Interviewer: The binder covers a stretch of helices and loops on 2-hydroxychromene-2-carboxylate isomerase from Pseudomonadota, a surface mixing aromatic and charged side chains.

The target sequence is MKTIDCYYSVRSVYAYFGAPRITALAERFGRRLRHRPIDLSQVVPAAGSLPFAQRSPTLRDYQFGRELERWSEWLGMPVILEPVHHYGDRDLPSGLLLAAQDAGVDVDALSAAMLTALWRDDRDIADRAVLAQIAHEVGIDAAPLLERALHPDVQAEFAACTADAIRLGVLGSPTYVVDGELFYGQDRLMFVERQLERPFGRGTTAA

The starting minibinder, 78 residues long, is SLANRPDPADTAKKVLENPDLSKEIRKKLIKALAKFLKERRETGADDGDGEDSEELRALDEELRRAIREAMFENDGAF

Here is the predicted structure of the unmutated complex.
């Protein structure tokens, strides 16, 4: 089964907005989602963009204020605009996601639940006990996965996701990769759908 | 309607419990919180009369900007 590779931060609000639609597209087109959690603190500067903390208040107000309100209303998806738990350890939740994927459990459900827990419910996804509750809520036994989440091999896999994103030219979160072509943003899912139906043509060289 | 903005003072107080905030961000957040709380007390904004509260609305936005800056301090940082 071919994949759709999803590069995203576990803390990304735009990954939260995109999760239902990319999951539905993967199912509709017989694709498996391959989850690739990334460390945006490395990816964003490597793409030549300012880290979020260094962007202007005007840009942050637009991207993480007013646009969140519009996307929430447009999609019918609840969101907390200023969740208290947006900061915190990314290694544990990213490792849990990768351990779950490696074990072959329902990683699509776990990913969506984790993003929802932060952005709808303001739950602390850096907390081990909270992550165990999230996994339980989607029918996943978290204990063996959480034991592996910080294992050097799983953390090396997390680092490799970040390194691969930089090598591929991922610009930010979320980025969906369909047959080697990158689509940056949940607001490009109509292009992901079109690529799945019929790949976009490329410019031609006249003879 | 689906986008929720919790009380910004409650949010700011919880964010200030984060031990990893830089001194600069913590100072900005404390200052914005203090200004907002002072204005909210002076206007009695708990009664819901927002028309007389343009200054409170401006301070609300300033406080929410400080909260967002704190949220993103460690996201994308070097």
């Amino acid at each position: 089964m071919k994949t759709i590779d999803c590069y995203y931060s576990v803390r990304s609000v735009y990954a939260y907005f995109g999760a239902p639609r990319i999951t539905a597209l993967a199912e509709r087109f017989g694709r498996r989602l391959r989850h690739r959690p990334i460390d945006l603190s490395q990816v964003v500067p490597a793409a030549g963009s300012l880290p979020f903390a260094q962007r202007s208040p005007t840009l942050r107000d637009y991207q993480f204020g007013r646009e969140l309100e519009r996307w929430s209303e447009w999609l019918g998806m609840p969101v907390i605009l200023e969740p208290v738990h947006h900061y915190g350890d990314r290694d544990l939740p990213s490792g849990l996601l990768l351990a779950a994927q490696d074990a072959g459990v329902d990683v699509d459900a776990l990913s969506a639940a984790m993003l929802t827990a932060l952005w709808r419910d303001d739950r602390d996804i850096a907390d081990r006990a909270v992550l165990a509750q999230i996994a339980h809520e989607v029918g996943i036994d978290a204990a063996p996965l959480l034991e592996r989440a910080l294992h050097p091999d799983v953390q090396a896999e997390f680092a490799a996701c970040t390194a691969d994103a930089i090598r591929l030219g991922v610009l930010g979160s979320p980025t969906y990769v369909v047959d080697g072509e990158l689509f940056y943003g949940q607001d490009r899912l109509m292009f992901v759908e079109r690529q799945l139906e019929r790949p976009f043509g490329r410019g031609t060289t006249a003879a | 309607s689906l986008a929720n903005r919790p009380d910004p003072a409650d949010t700011a107080k919880k964010v200030l419990e984060n031990p990893d905030l830089s001194k600069e961000i913590r100072k900005k957040l404390i200052k914005a919180l203090a200004k907002f709380l002072k204005e909210r007390r002076e206007t009695g904004a708990d009664d819901g009369d927002g028309e007389d509260s343009e200054e409170l609305r401006a301070l609300d936005e300033e406080l929410r900007r400080a909260i967002r800056e704190a949220m993103f301090e460690n996201d994308g940082a070097f």

How do they meet?

Designer: The binder's N-terminal loop runs along target residues 76 to 82, and its third helix faces the target's Phe52, Asp61, Phe64, Glu82 and His86. All structures and binding changes here are computed from predicted interfaces, not measured.

Interviewer: The binder's Phe72 rests against the target's Phe52, Phe64 and His86. Tell me plainly whether Phe72→Arg helps or harms predicted binding.

Designer: It harms it greatly, and the mutant has no reliable pose. This aromatic cluster probably needs a ring and accommodates a charge poorly.

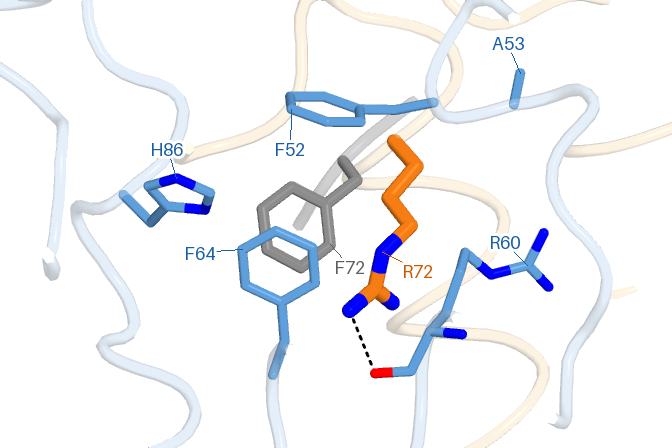
Phe72→Arg near the target's Phe52, Phe64 and His86, with the old side chain gray, the new one orange and target residues blue. The close-ups each come from a single predicted structure, whose polar contacts are dashed; only those that persist from model to model count as bonds in the text.

Interviewer: The binder's Arg68 forms salt bridges with the target's Asp61 and Glu82 and touches Phe64. Does Arg68→Gln sacrifice binding strength?

Designer: Yes, predicted strength is sacrificed, and the placement becomes uncertain. Glutamine is shorter and neutral, so it presumably cannot tie those acids together.

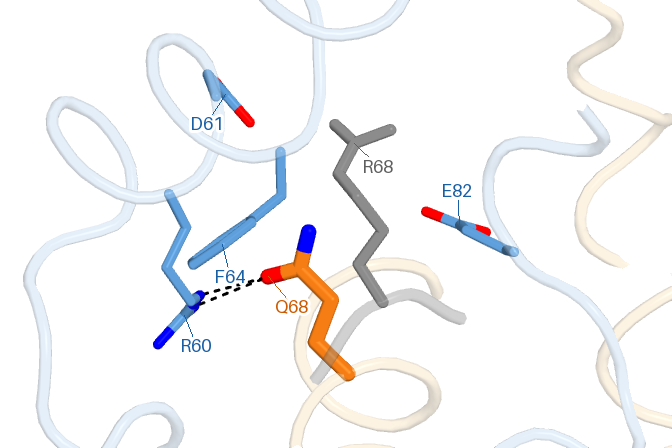
Arg68→Gln beside the target's Asp61, Phe64 and Glu82.

Interviewer: The binder's Asn4 makes backbone hydrogen bonds with the target's Val79 and Leu81. Does Asn4→Ile tend to improve or spoil binding?

Designer: It tends to improve it in the model, so this becomes the working design. Ile4 keeps those bonds and adds packing on the target's Ile80. A branched hydrophobic residue likely suits both that neighbor and an extended backbone. Far away, the binder's Phe78 also gains contact with the target's Tyr14 and Gln63.

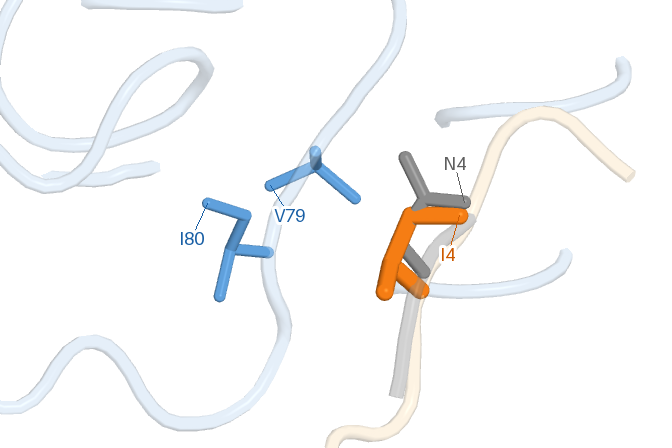
Asn4→Ile beside the target's Val79 and Ile80.

Interviewer: In the binder's tail, Ala77 grazes the target's Leu40, Val44, Phe52 and Arg55. Phe78 lies against Val13, Tyr14, Phe52, Gln63 and Phe64, with backbone bonds to Ser12 and Val13. Does Ala77→Ile/Phe78→Tyr help or hurt?

Designer: It is predicted to hurt. Ile77 reaches the target's Phe64, His86 and Trp119, but Tyr78 lacks the backbone bonds, and the binder's Asp75 loses its salt bridge to the target's Arg11. The added bulk may displace the tail, though I cannot separate the edits.

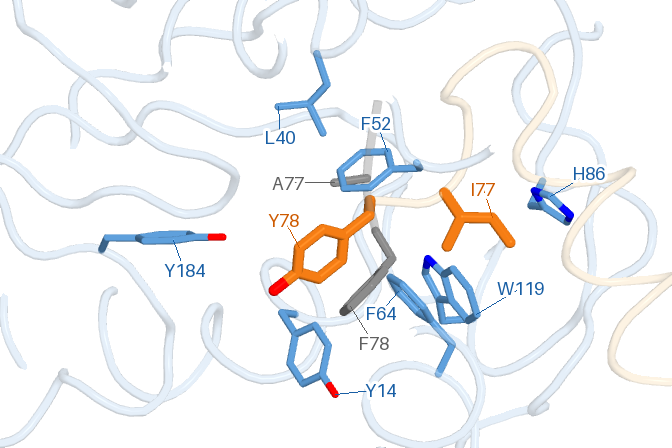
Ala77→Ile/Phe78→Tyr among the target's Tyr14, Phe52, Phe64, His86 and Trp119.

Interviewer: The binder's Leu2 covers the target's Gly76, Met77 and Pro78 and bonds to the Val79 backbone, while Phe72 occupies the aromatic cluster. Would Leu2→Pro/Phe72→Tyr outcompete the working design?

Designer: Plausibly not; they look evenly matched in the prediction, so neither edit is kept. Pro2 retains the backbone bond and shifts toward the target's Ser72 and Glu73, and Tyr72 keeps the same partners. Both seem tolerated, although opposing effects could cancel.

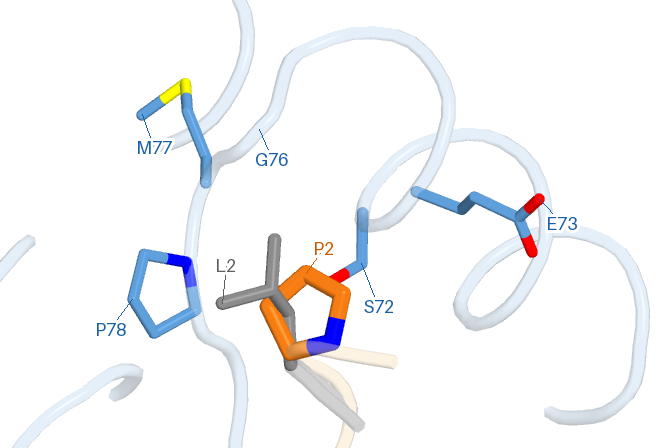
Leu2→Pro near the target's Ser72, Glu73, Met77 and Pro78.

Interviewer: Take Leu2 again, with the binder's Arg64, which pairs with the target's Glu82. Is Leu2→Gln/Arg64→Asn expected to help or harm?

Designer: To harm, severely, with no dependable pose. Losing a hydrophobic contact, a salt bridge or both could be responsible.

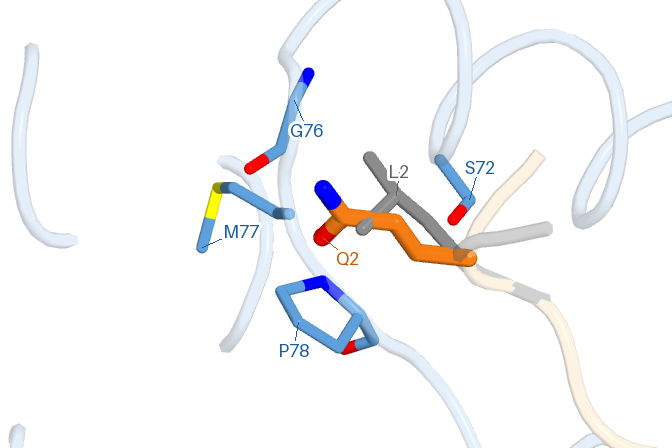
Leu2→Gln beside the target's Gly76, Met77 and Pro78.

Interviewer: The binder's Ala3 touches the target's Glu69 and Leu81, and Phe72 still sits among the rings. Does Ala3→Val/Phe72→Tyr sacrifice strength?

Designer: No, computed strength improves, and both edits enter the working design. Each keeps its partners. Elsewhere, the binder's Arg5 gains a salt bridge to the target's Glu82 and Ala77 settles against Phe52 and Phe64, while the tail loses some other contacts. Valine may fill its site better, but neither edit appears alone, so the credit is shared.

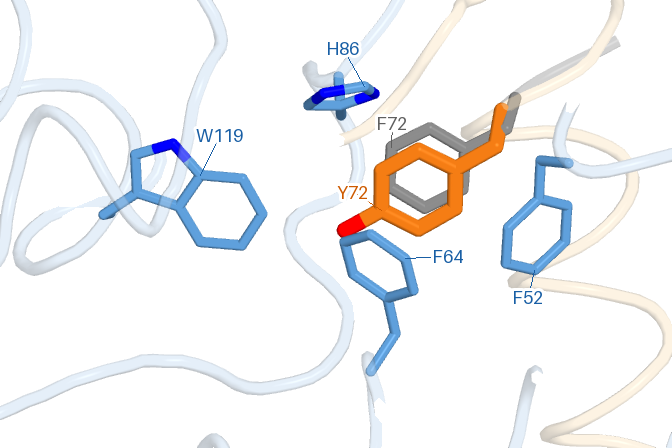
Phe72→Tyr among the target's Phe52, Phe64, His86 and Trp119.

Interviewer: The binder's Leu2 now lies on the target's Gly76 and Pro78, and Arg64 still pairs with Glu82. Does Leu2→Val/Arg64→His tend to improve or spoil binding?

Designer: The model says it tends to spoil it. Val2 keeps the backbone bond to the target's Val79, but His64 offers Glu82 a hydrogen bond in place of a salt bridge. The binder's Arg5 also leaves Glu82 for the target's Glu69, and Ile4 loses its bond to Leu81. Weaker charge pairing around Glu82 is one possible cause.

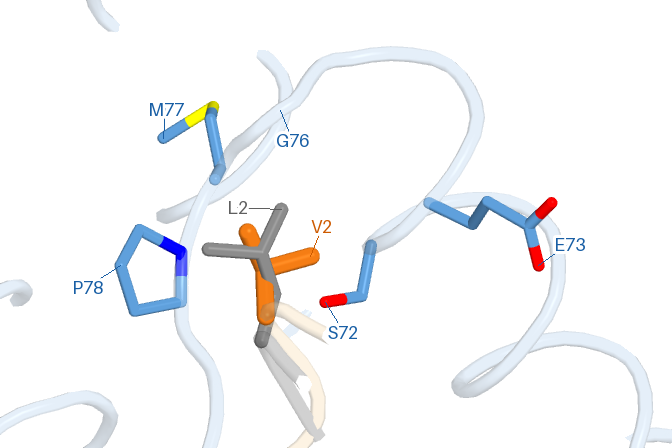
Leu2→Val near the target's Ser72, Gly76 and Met77.

Interviewer: The binder's Pro6 leans on the target's Ile80. Does Pro6→Ala help or hurt?

Designer: Neither, by the prediction, and proline stays. Ala6 makes no lasting contact, which suggests this bit of packing contributes little.

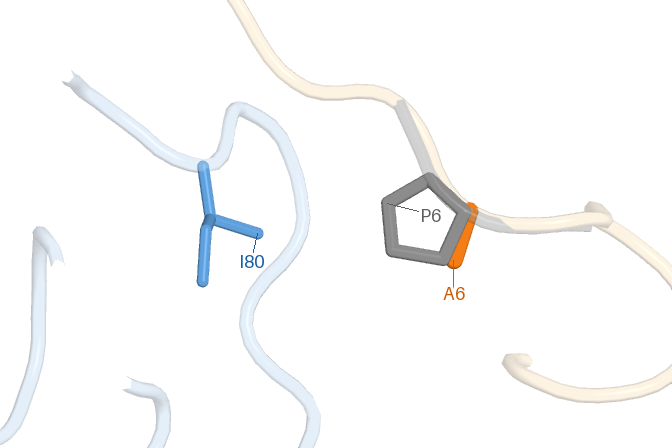
Pro6→Ala beside the target's Ile80.

Interviewer: With the binder's Leu2 on the target's loop and Arg68 bridging Asp61 and Glu82, would Leu2→Gly/Arg68→Phe outcompete the working design?

Designer: No, it would plausibly lose by a wide margin, and no credible pose emerges. Phenylalanine, like glutamine earlier, removes the charge between those acids. Glycine also gives up packing and may loosen the loop, so both could contribute.

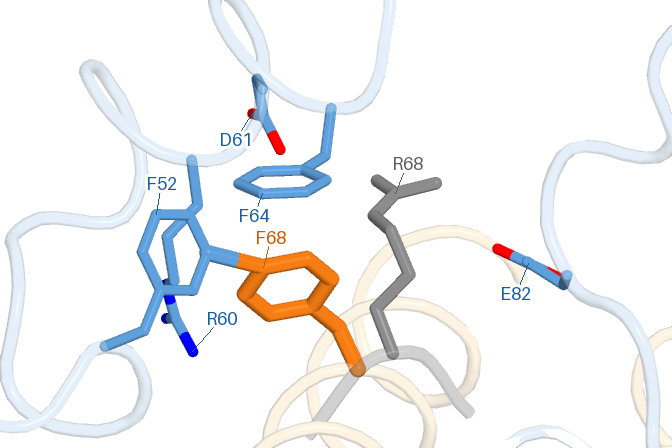
Arg68→Phe near the target's Phe52, Asp61, Phe64 and Glu82.

Interviewer: The binder's Asn18 touches the target's Tyr87. Phe78 now contacts Tyr14, Gln63, Phe64 and Tyr184, with a backbone bond to Tyr184. Does Asn18→Ala/Phe78→Tyr help or harm?

Designer: It harms predicted binding. Ala18 still touches Tyr87, whereas Tyr78 keeps only its packing on Tyr14 and Tyr184. Both mutants carrying Tyr78 fall behind, hinting that the hydroxyl fits poorly, but each has another edit.

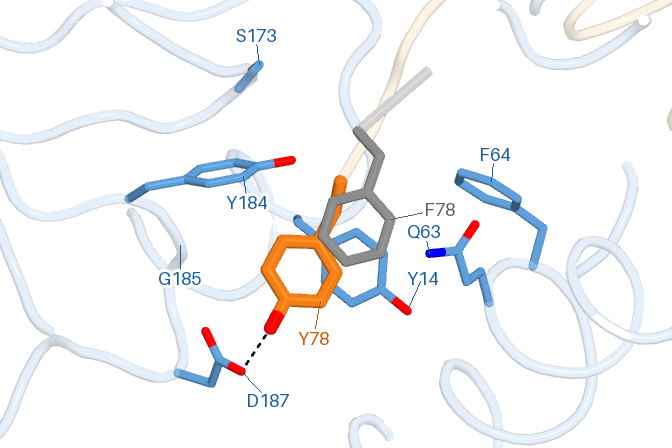
Phe78→Tyr near the target's Tyr14, Gln63, Phe64 and Tyr184.

Interviewer: The binder's Val3 sits on the target's Glu69 and Leu81, and Phe78 is as just described. Does Val3→Leu/Phe78→Trp sacrifice strength?

Designer: Yes, modelled strength drops. Leu3 loses Leu81, and Trp78 moves over to the target's Leu40, Phe52 and Phe64. The binder's Arg68 loses contact with Phe64, and Gly76 loses its backbone bond to the target's Arg55. Either larger side chain may be disturbing the fit.

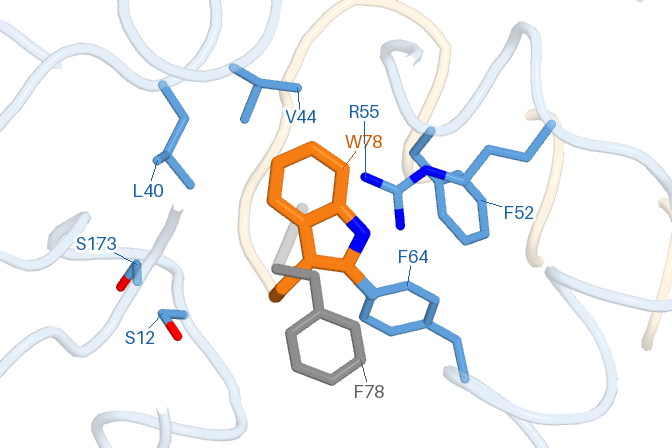
Phe78→Trp near the target's Leu40, Phe52, Arg55 and Phe64.

Interviewer: The binder's Arg5 pairs with the target's Glu82 and touches Leu81, while the binder's Glu69 pairs with the target's Arg60. Does Arg5→Ile/Glu69→Arg tend to improve or spoil binding?

Designer: It spoils predicted binding badly, leaving no trustworthy pose. Both edits remove charge pairing, and Arg69 would probably repel Arg60, but their shares are unknown.

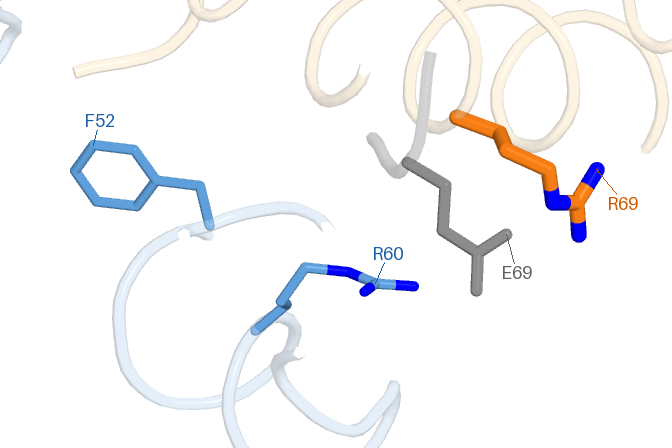
Glu69→Arg near the target's Phe52 and Arg60.

Interviewer: The binder's Val15, in the first helix, just brushes the target's Val84, and Asn18 touches Tyr87. Does Val15→Ile/Asn18→Arg help or hurt?

Designer: It helps in the prediction, and both edits are carried forward. Arg18 stays on Tyr87, while Ile15 has no consistent target contact. Arginine can lie favorably across an aromatic ring, but the contacts don't explain the gain.

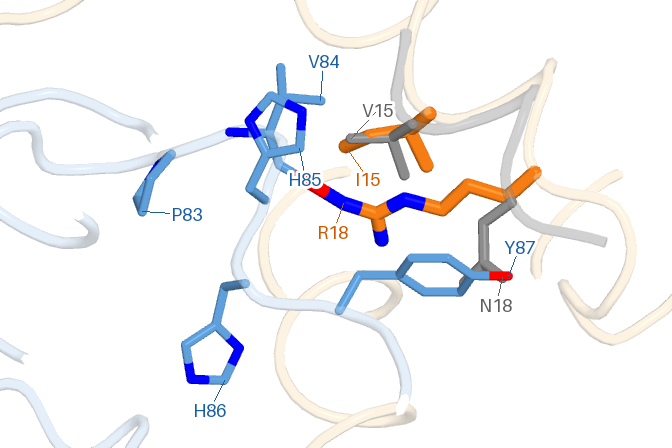
Val15→Ile/Asn18→Arg beside the target's Val84, His86 and Tyr87.

Interviewer: The binder's Met71 contacts the target's Glu82, Pro83 and His86, with a backbone bond to His86. Phe78 has no stable contact in this working design. Would Met71→Ile/Phe78→Ser outcompete it?

Designer: Yes, the model suggests it would, so it takes over. Ile71 lets go of Pro83 but keeps the rest. Ser78 touches the target's Gly172 and hydrogen-bonds to the Ser173 backbone, and the binder's Arg68 gains packing on Phe52. A small polar residue may anchor the tail better than a wandering ring, though Ile71 could matter too.

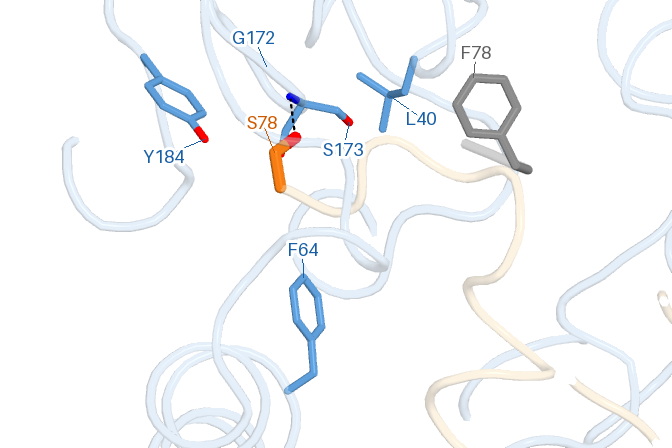
Phe78→Ser near the target's Gly172 and Ser173, with the old binder overlaid on the new pose.

Interviewer: The binder's Arg5 now pairs with the target's Glu69 and Glu82 and touches Leu81, and Tyr72 fills the aromatic cluster. Does Arg5→Tyr/Tyr72→Asp help or harm?

Designer: It greatly harms computed binding. The pose changes, and neither new residue holds onto the target. As with Arg72, a charge probably suits the cluster poorly, and losing Arg5's salt bridges may add to the damage.

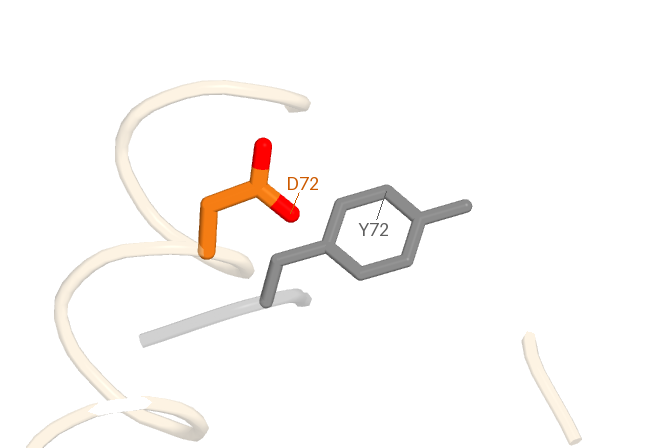
Tyr72→Asp with the old binder overlaid on the new pose and no target residue close enough to draw.

Interviewer: Which design comes out best?

Designer: The one carrying Ala3→Val/Asn4→Ile/Val15→Ile/Asn18→Arg/Met71→Ile/Phe72→Tyr/Phe78→Ser. It is predicted to bind far better than the start, with a confidently modelled interface.

Its sequence is SLVIRPDPADTAKKILERPDLSKEIRKKLIKALAKFLKERRETGADDGDGEDSEELRALDEELRRAIREAIYENDGAS

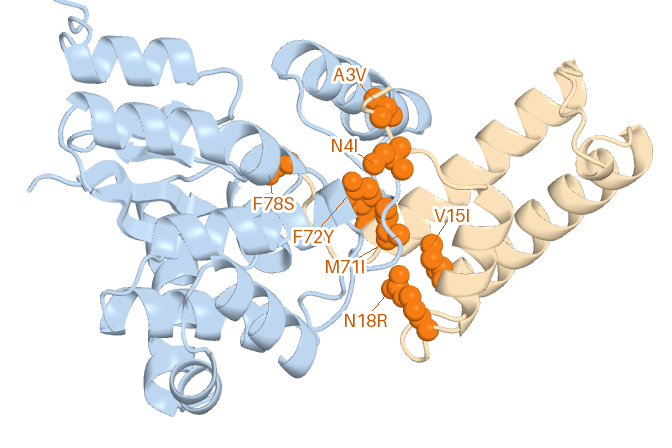
The final complex, with the target pale blue, the binder pale orange and side chains that differ from the start as orange spheres.

Interviewer: What does this target want from a binder?

Designer: The predictions most clearly favor an aromatic ring at binder position 72 against the target's Phe52, Phe64 and His86, arginine at 68 between Asp61 and Glu82, and isoleucine at 4, packing on Ile80 while its backbone pairs with that loop.

Paired edits give softer support to keeping the binder's Arg5 and Arg64 near the target's acids and its Glu69 opposite Arg60. They also favor valine at 3, isoleucine at 15 and 71, arginine at 18 and a small polar residue at 78. Position 6 tolerates alanine, and position 2 seems to accept leucine or proline.

The predictions argue against a charge at 72, a neutral residue at 68, breaking the surrounding salt bridges and, more tentatively, extra bulk at the binder's C-terminal tip.